User: The target is a glycoside hydrolase from Mycobacteriales, possibly just one domain of it.

Target sequence: MVVPPTGPVTPNPGGTPPTSSGPVLLWETNFTDIAEAMQAWSTQTGRWGQSAGENQFYTPDFSNVSIDANGHLVIEVRRETAPDGAPAPHNYTSARVVTYGKQSVEPPVRIVARLQMPYTQGTLPAFWMVGLEPGHEFDWPRQGEIDIVEYPGFRDDEGRTKWTGNIHGPAAADNTVDVKLHTVGADLGVDLSAGFHDYGIDWYPDRIIWHVDGVETGRVTKAQYEALGGDWTPFSGAWSHYLILNTAVGNPWTGDPDSASQFPQAMRVDWVRVYSLAGVG

Starting minibinder: MKLEEIVKEQEEKGLKTAEEKIKKLEENLDKKFTEKQKGRMAWIAEARPQMTEKVFAWTIEKLLKL

The predicted pose of the binder on its target:
């Protein structure tokens, strides 16, 4: 757990003038070594996402999840026989790391990760988060999901420059029905897999604002979501979310890997930082 | 910070817990891991409850090749 810095000011509209400052760091992971990473992150093992058509087996093994000499978390996808022995197309290993049980976030908050994304046909590297609704922490979509970045890989290079962010949550009429709202997708004009970029959100109780390298790339509001028949409760601050980093292999968006796909593929994570925005005002 | 929160934070940081879990794995396998292997084990040891015996064997086989 990262202890928030001792700051001189809480934003308070009472009697004396506030001495608020900008965003206040609550916690971070710099991936200097595994012990530092484990303060906030755990691995998840198994076929998470198989029901959504994904082909990978997530492992805790050093070949799929490690800290390199530059202090980067490396999530590496390999085409190989998985630990459960499943035949093609389920012959991929990867990693999924989560803050579940160790850290959580709640608005108003800025969450940023500095990532270098892989790109090949059939992979879906992502940085995202899922709500900790009491009693329903695994009852998707009612608990809410915020996708800070999803970077699907295709056979052609058109996807290399495109950023995607979205939310998933319950329909107001039926909390088992997903109402998805993505931002207007942005073509950023640069190959995001060619280097590190800062992917983040500013999450407020009534809106979520995405940014890449400090520049707003999209936003969604409570009003927009409700107009689609969605129930904003999971995004309102009613409960916190935990963070996830993973690379999936195979899904309806990209399709499966094919003969053009290149493995291994790695996501590299330089750091994750979480700031309170409560003093911003 | 309360004492309970300090103890929980230390356990959640994984430093002591990882060493204890590694030692328990050594006892269960009747094998000593090298320091390089131990440096890679923290997440494996933490993830042990999520694994079937088949998955654990696969994981240990890869570790032992180091």
């Amino acid at each position: 757990m990262v202890v928030p810095p001792t700051g001189p000011v809480t934003p308070n509209p009472g009697g004396t003038p506030p001495t608020s400052s900008g965003p206040v760091l609550l916690w971070e992971t710099n991936f200097t070594d595994i012990a530092e990473a484990m303060q906030a992150w755990s691995t998840q093992t198994g076929r998470w996402g198989q029901s959504a058509g994904e082909n990978q087996f997530y492992t805790p093994d050093f070949s799929n999840v490690s800290i390199d000499a530059n202090g980067h978390l490396v999530i590496e996808v390999r085409r190989e026989t998985a630990p459960d022995g499943a035949p093609a197309p389920h012959n991929y290993t990867s990693a999924r790391v989560v803050t579940y049980g160790k850290q959580s976030v709640e608005p108003p908050v800025r969450i940023v990760a500095r990532l270098q994304m892989p790109y090949t046909q059939g992979t879906l590297p992502a940085f995202w988060m899922v709500g900790l609704e009491p009693g329903h922490e695994f009852d998707w979509p009612r608990q809410g999901e915020i996708d800070i970045v999803e970077y699907p890989g295709f056979r052609d290079d058109e996807g290399r420059t495109k950023w995607t962010g979205n939310i998933h949550g319950p329909a107001a009429a039926d909390n088992t029905v997903d109402v998805k709202l993505h931002t207007v997708g942005a073509d950023l004009g640069v190959d995001l897999s060619a280097g590190f970029h800062d992917y983040g959100i500013d999450w407020y109780p009534d809106r979520i604002i995405w940014h890449v390298d400090g520049v707003e790339t999209g936003r969604v509001t409570k009003a927009q979501y409700e107009a689609l028949g969605g129930d904003w409760t999971p995004f309102s601050g009613a409960w916190s979310h935990y963070l996830i980093l993973n690379t999936a292999v195979g899904n309806p968006w990209t399709g499966d890997p094919d003969s053009a796909s290149q493995f291994p593929q790695a996501m590299r994570v330089d750091w994750v930082r979480v700031y309170s925005l409560a003093g911003v005002g | 910070m309360k004492l309970e929160e300090i103890v929980k934070e230390q356990e959640e940081k994984g430093l002591k817990t990882a060493e204890e879990k590694i030692k328990k794995l050594e006892e269960n396998l009747d094998k000593k891991f090298t320091e390089k292997q131990k440096g890679r084990m923290a997440w494996i040891a933490e993830a042990r409850p999520q694994m079937t015996e088949k998955v654990f064997a696969w994981t240990i086989e890869k570790l032992l090749k180091l």

All structures and binding effects discussed here are computed, with none measured.

The binder's R40, in helix 3, rests against the target's F62. What does R40Q do?

Reply: Predicted affinity rises, and this becomes the working design. Q40 keeps F62, adds the target's I34, and hydrogen-bonds to the backbone of P60 and V65. The shorter, neutral amide probably fits this stretch of backbone better than arginine. Elsewhere, the binder's K36 gains contact with F62, while its W58 loses T93.

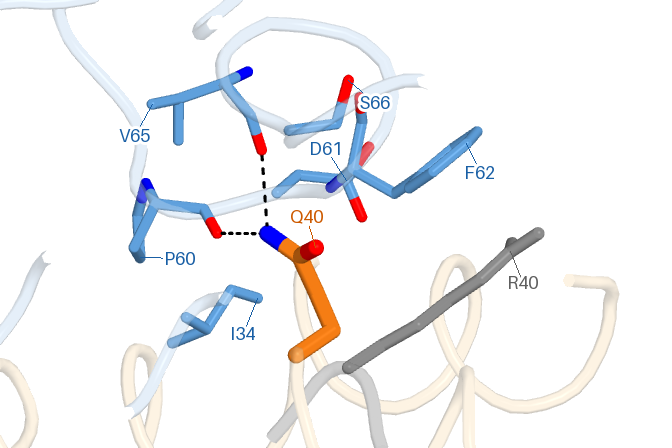
R40Q near the target's I34, P60, F62 and V65, with the old side chain gray, the new one orange and target residues blue. These views use one predicted model apiece and draw its polar contacts as dashes; some don't hold up in repeat predictions, and the text doesn't count them.

User: What about E11N with K54Y? The binder's E11 has no stable contact, and K54 grazes the target's P83 and D84.

Reply: The predicted effect is strongly negative, with no reliable binding pose. Losing a positive charge near D84 may matter, but the two substitutions cannot be separated.

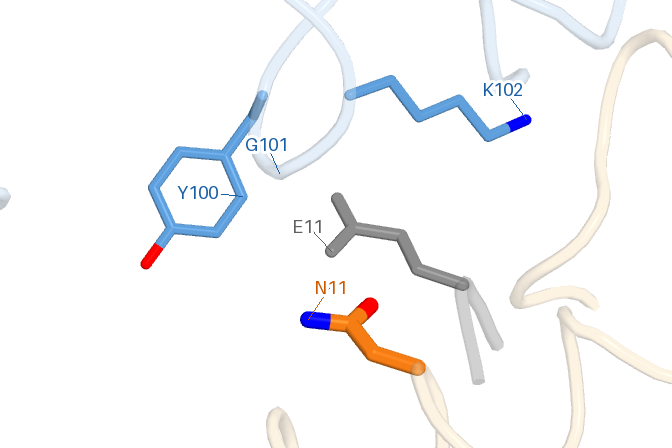
E11N overlaid on the earlier pose, with target Y100, G101 and K102.

User: The binder's E46 touches the target's M38, hydrogen-bonds to S42 and forms a salt bridge with K102. Its K62 touches D61 and pairs with E80. How does E46V with K62R fare?

Reply: Predicted affinity falls sharply, and the binder's placement becomes uncertain. Arginine keeps its charge, whereas valine can make neither of glutamate's polar bonds, so E46V is the likelier, though unproven, cause.

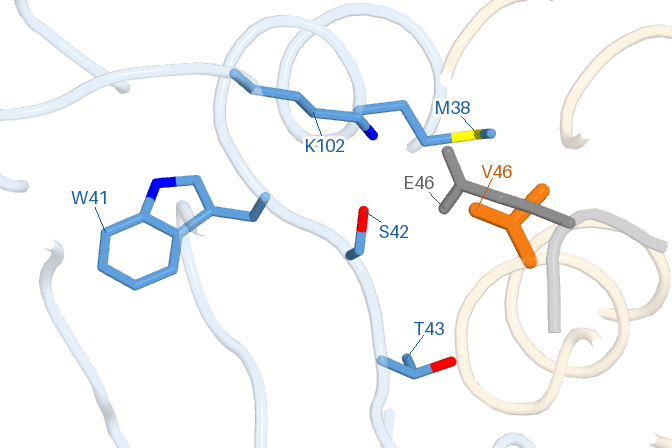
E46V overlaid on the earlier pose, with target M38, S42 and K102.

User: The binder's I44 sits against the target's P60. What happens with I44F?

Reply: It is predicted to be very damaging. F44 holds no consistent contact, suggesting that the rigid ring fits poorly beside P60. The binder's K36 also loses F62, although W43 gains M38 and W58 regains T93.

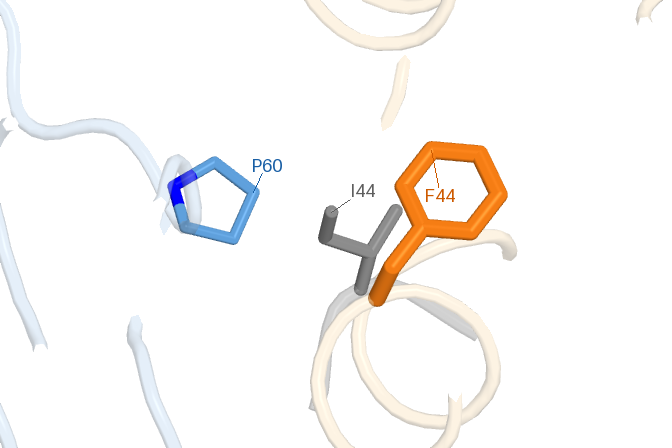
I44F beside the target's P60.

User: And V7T? The binder's V7, in helix 1, makes no lasting target contact.

Reply: This is predicted to diminish binding greatly, leaving no dependable pose. The contacts do not explain it. A hydroxyl in place of a methyl group might disturb the binder's own packing.

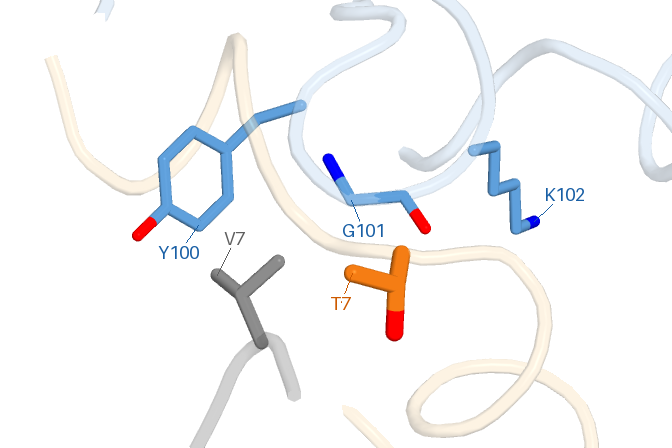
V7T overlaid on the earlier pose, with target Y100, G101 and K102.

User: Suppose E46M joins K62N, replacing the binder's salt-bridge partners for the target's K102 and E80.

Reply: Predicted affinity decreases steeply, and no convincing complex emerges. Both new side chains are neutral, so losing either or both charge pairs could be responsible.

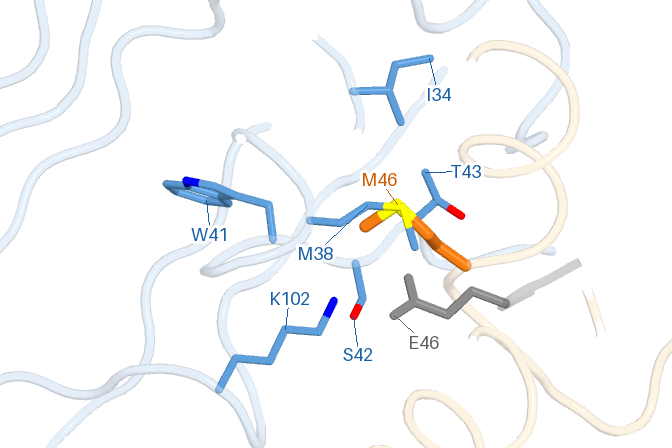
E46M overlaid on the earlier pose, with target M38, S42 and K102.

User: What about E46Y alone, at that binder position facing M38, S42 and K102?

Reply: The predicted effect is heavily negative, with the pose unresolved. This variant isolates position 46. Tyrosine can hydrogen-bond, but it is bulky and uncharged, so the site probably prefers glutamate's size and charge.

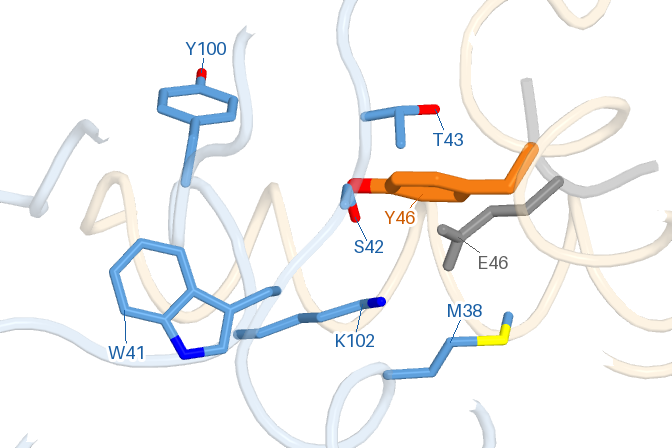
E46Y overlaid on the earlier pose, with target M38, S42 and K102.

User: The binder's G39 only brushes the target's I34, and L63 brushes D61. What comes of G39K with L63A?

Reply: The pair is predicted to be highly damaging and yields no trustworthy pose. Lysine might crowd I34, or alanine might weaken helix 4's packing, but such faint contacts settle nothing.

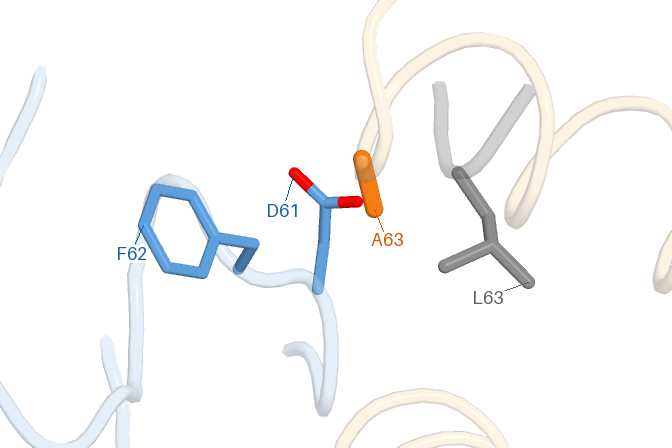
L63A overlaid on the earlier pose, with target D61 and F62.

User: How about K21Y with K24F? Neither lysine, in the binder's helix 2, steadily touches the target.

Reply: Together they are predicted to boost binding, and both enter the working design. Neither ring engages the target, but the binder's W43 now packs against M38, and E46 against S42. The aromatics may steady the binder's fold, though their separate contributions are unknown.

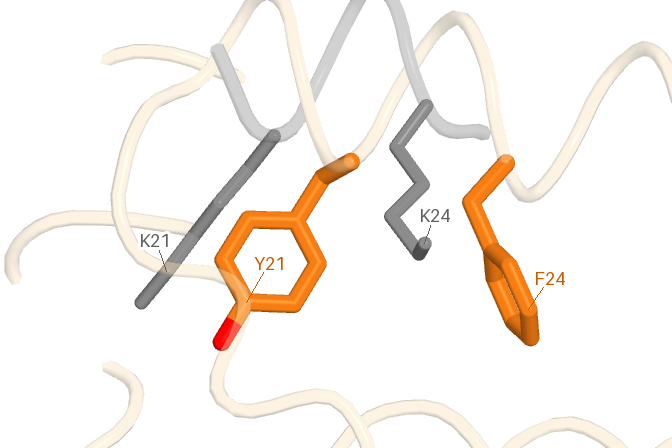
K21Y and K24F, with no target residue close enough to draw.

User: The binder's E11 and L25 also lack regular target contacts. What do E11A and L25F do?

Reply: Predicted affinity increases, so the working design takes both. They remain off the interface, and the binder's W43 loses A37, so contacts do not account for the gain. Alanine's preference for helices or fuller internal packing by phenylalanine could contribute.

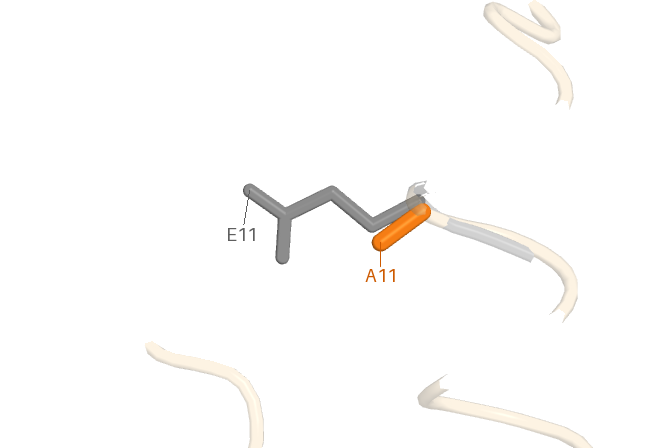
E11A, with no target residue close enough to draw.

User: What if the binder's I44, lying against the target's P60, undergoes I44L?

Reply: That is predicted to be tolerated, with essentially no change, and the working design keeps I44. Leucine preserves the P60 contact that phenylalanine loses, suggesting that a medium aliphatic side chain suits this spot.

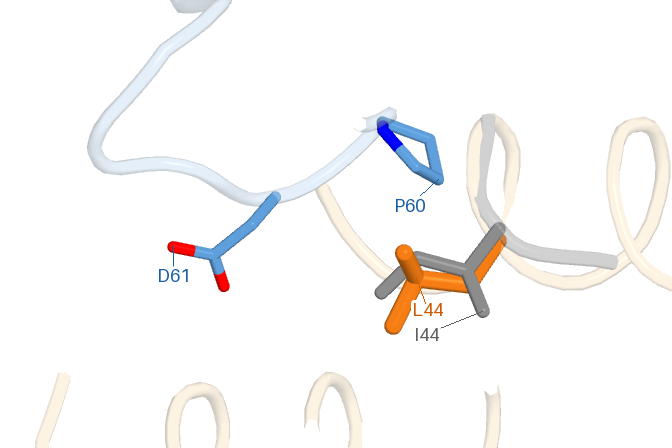
I44L beside the target's P60 and D61.

User: Consider A47R with K54F. The binder's A47 meets the target's P60, while K54 skims P83, D84 and G85.

Reply: Predicted affinity drops far below that of the working design, with no clear pose. Arginine may be too large for alanine's place against P60. However, both variants with an aromatic at 54 fare badly, so either substitution could be responsible.

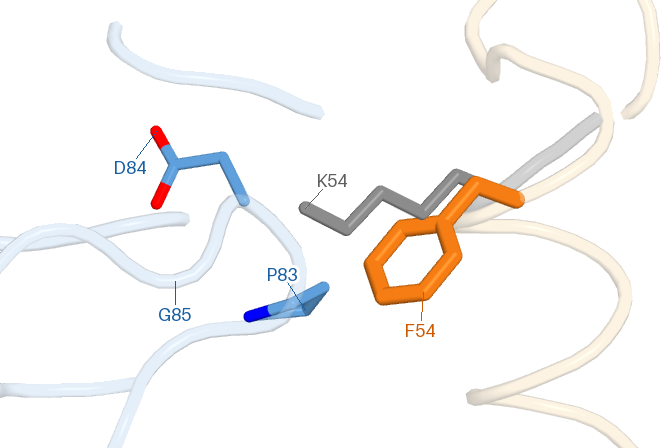
K54F overlaid on the earlier pose, with target P83, D84 and G85.

User: The binder's Q50 hydrogen-bonds to the backbone of the target's T43 and T45 and contacts Q44 and T45. L63 lightly touches D61. What about Q50V with L63R?

Reply: They are predicted to diminish binding severely, and the binder has no well-defined placement. Valine's side chain cannot make those hydrogen bonds, a plausible cause, although L63R may contribute.

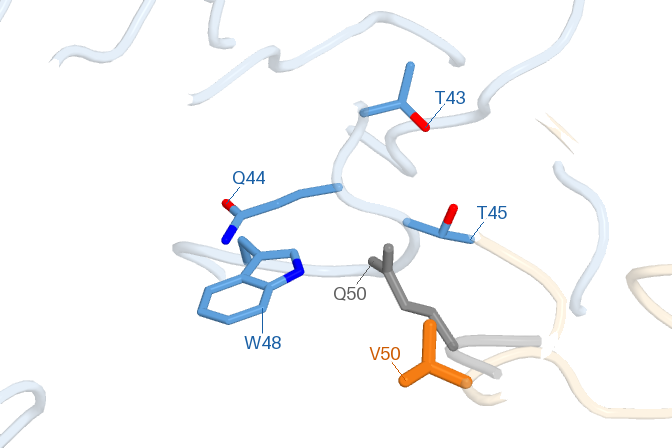
Q50V beside the target's T43, Q44, T45 and W48.

User: And E46M with K54R? The binder's E46 engages M38, S42 and K102, and K54 just reaches the target's P83 to G85.

Reply: The predicted effect is strongly negative. M46 retains M38 but loses S42 and the K102 salt bridge, while R54 skims the same loop as lysine. That points to the lost glutamate, consistent with every other variant at 46, although R54 is not tested alone.

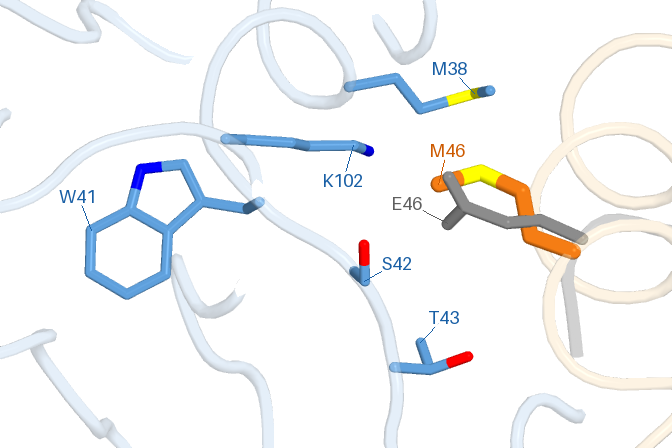
E46M beside the target's M38, S42 and K102.

User: Which design is best overall, and what does this target want?

Reply: The best carries E11A, K21Y, K24F, L25F and R40Q. Its interface is confidently modelled, and its predicted binding is far better than at the start.

Final sequence: MKLEEIVKEQAEKGLKTAEEYIKFFEENLDKKFTEKQKGQMAWIAEARPQMTEKVFAWTIEKLLKL

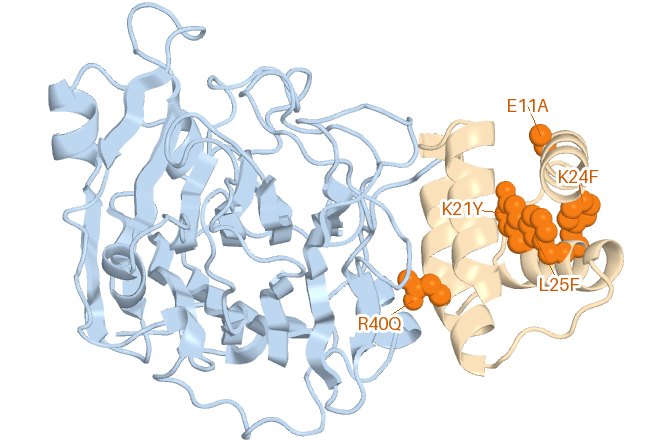
The final complex, with the target pale blue, the binder pale orange and substituted side chains as orange spheres.

The predictions favor an interface carried by the binder's helices 3 and 4. The clearest preferences are glutamine at 40 for the target's backbone at P60 and V65, isoleucine or leucine at 44 against P60, and glutamate at 46 for S42 and K102.

Paired substitutions give weaker support for keeping the binder's small A47 against P60, Q50 for the backbone of T43 and T45, and K62 for the acidic D61 and E80. Hydrophobic packing also comes from binder residues never varied: W43 on I34, M38 and T43, V55 on F57 and P83, and W58 on T59, D61 and P83.

Away from the target, the predictions favor keeping V7 and adopting Y21 with F24 and A11 with F25. They argue against phenylalanine at 44, uncharged replacements at 46 and, less certainly, aromatics at 54 or the loss of Q50's amide.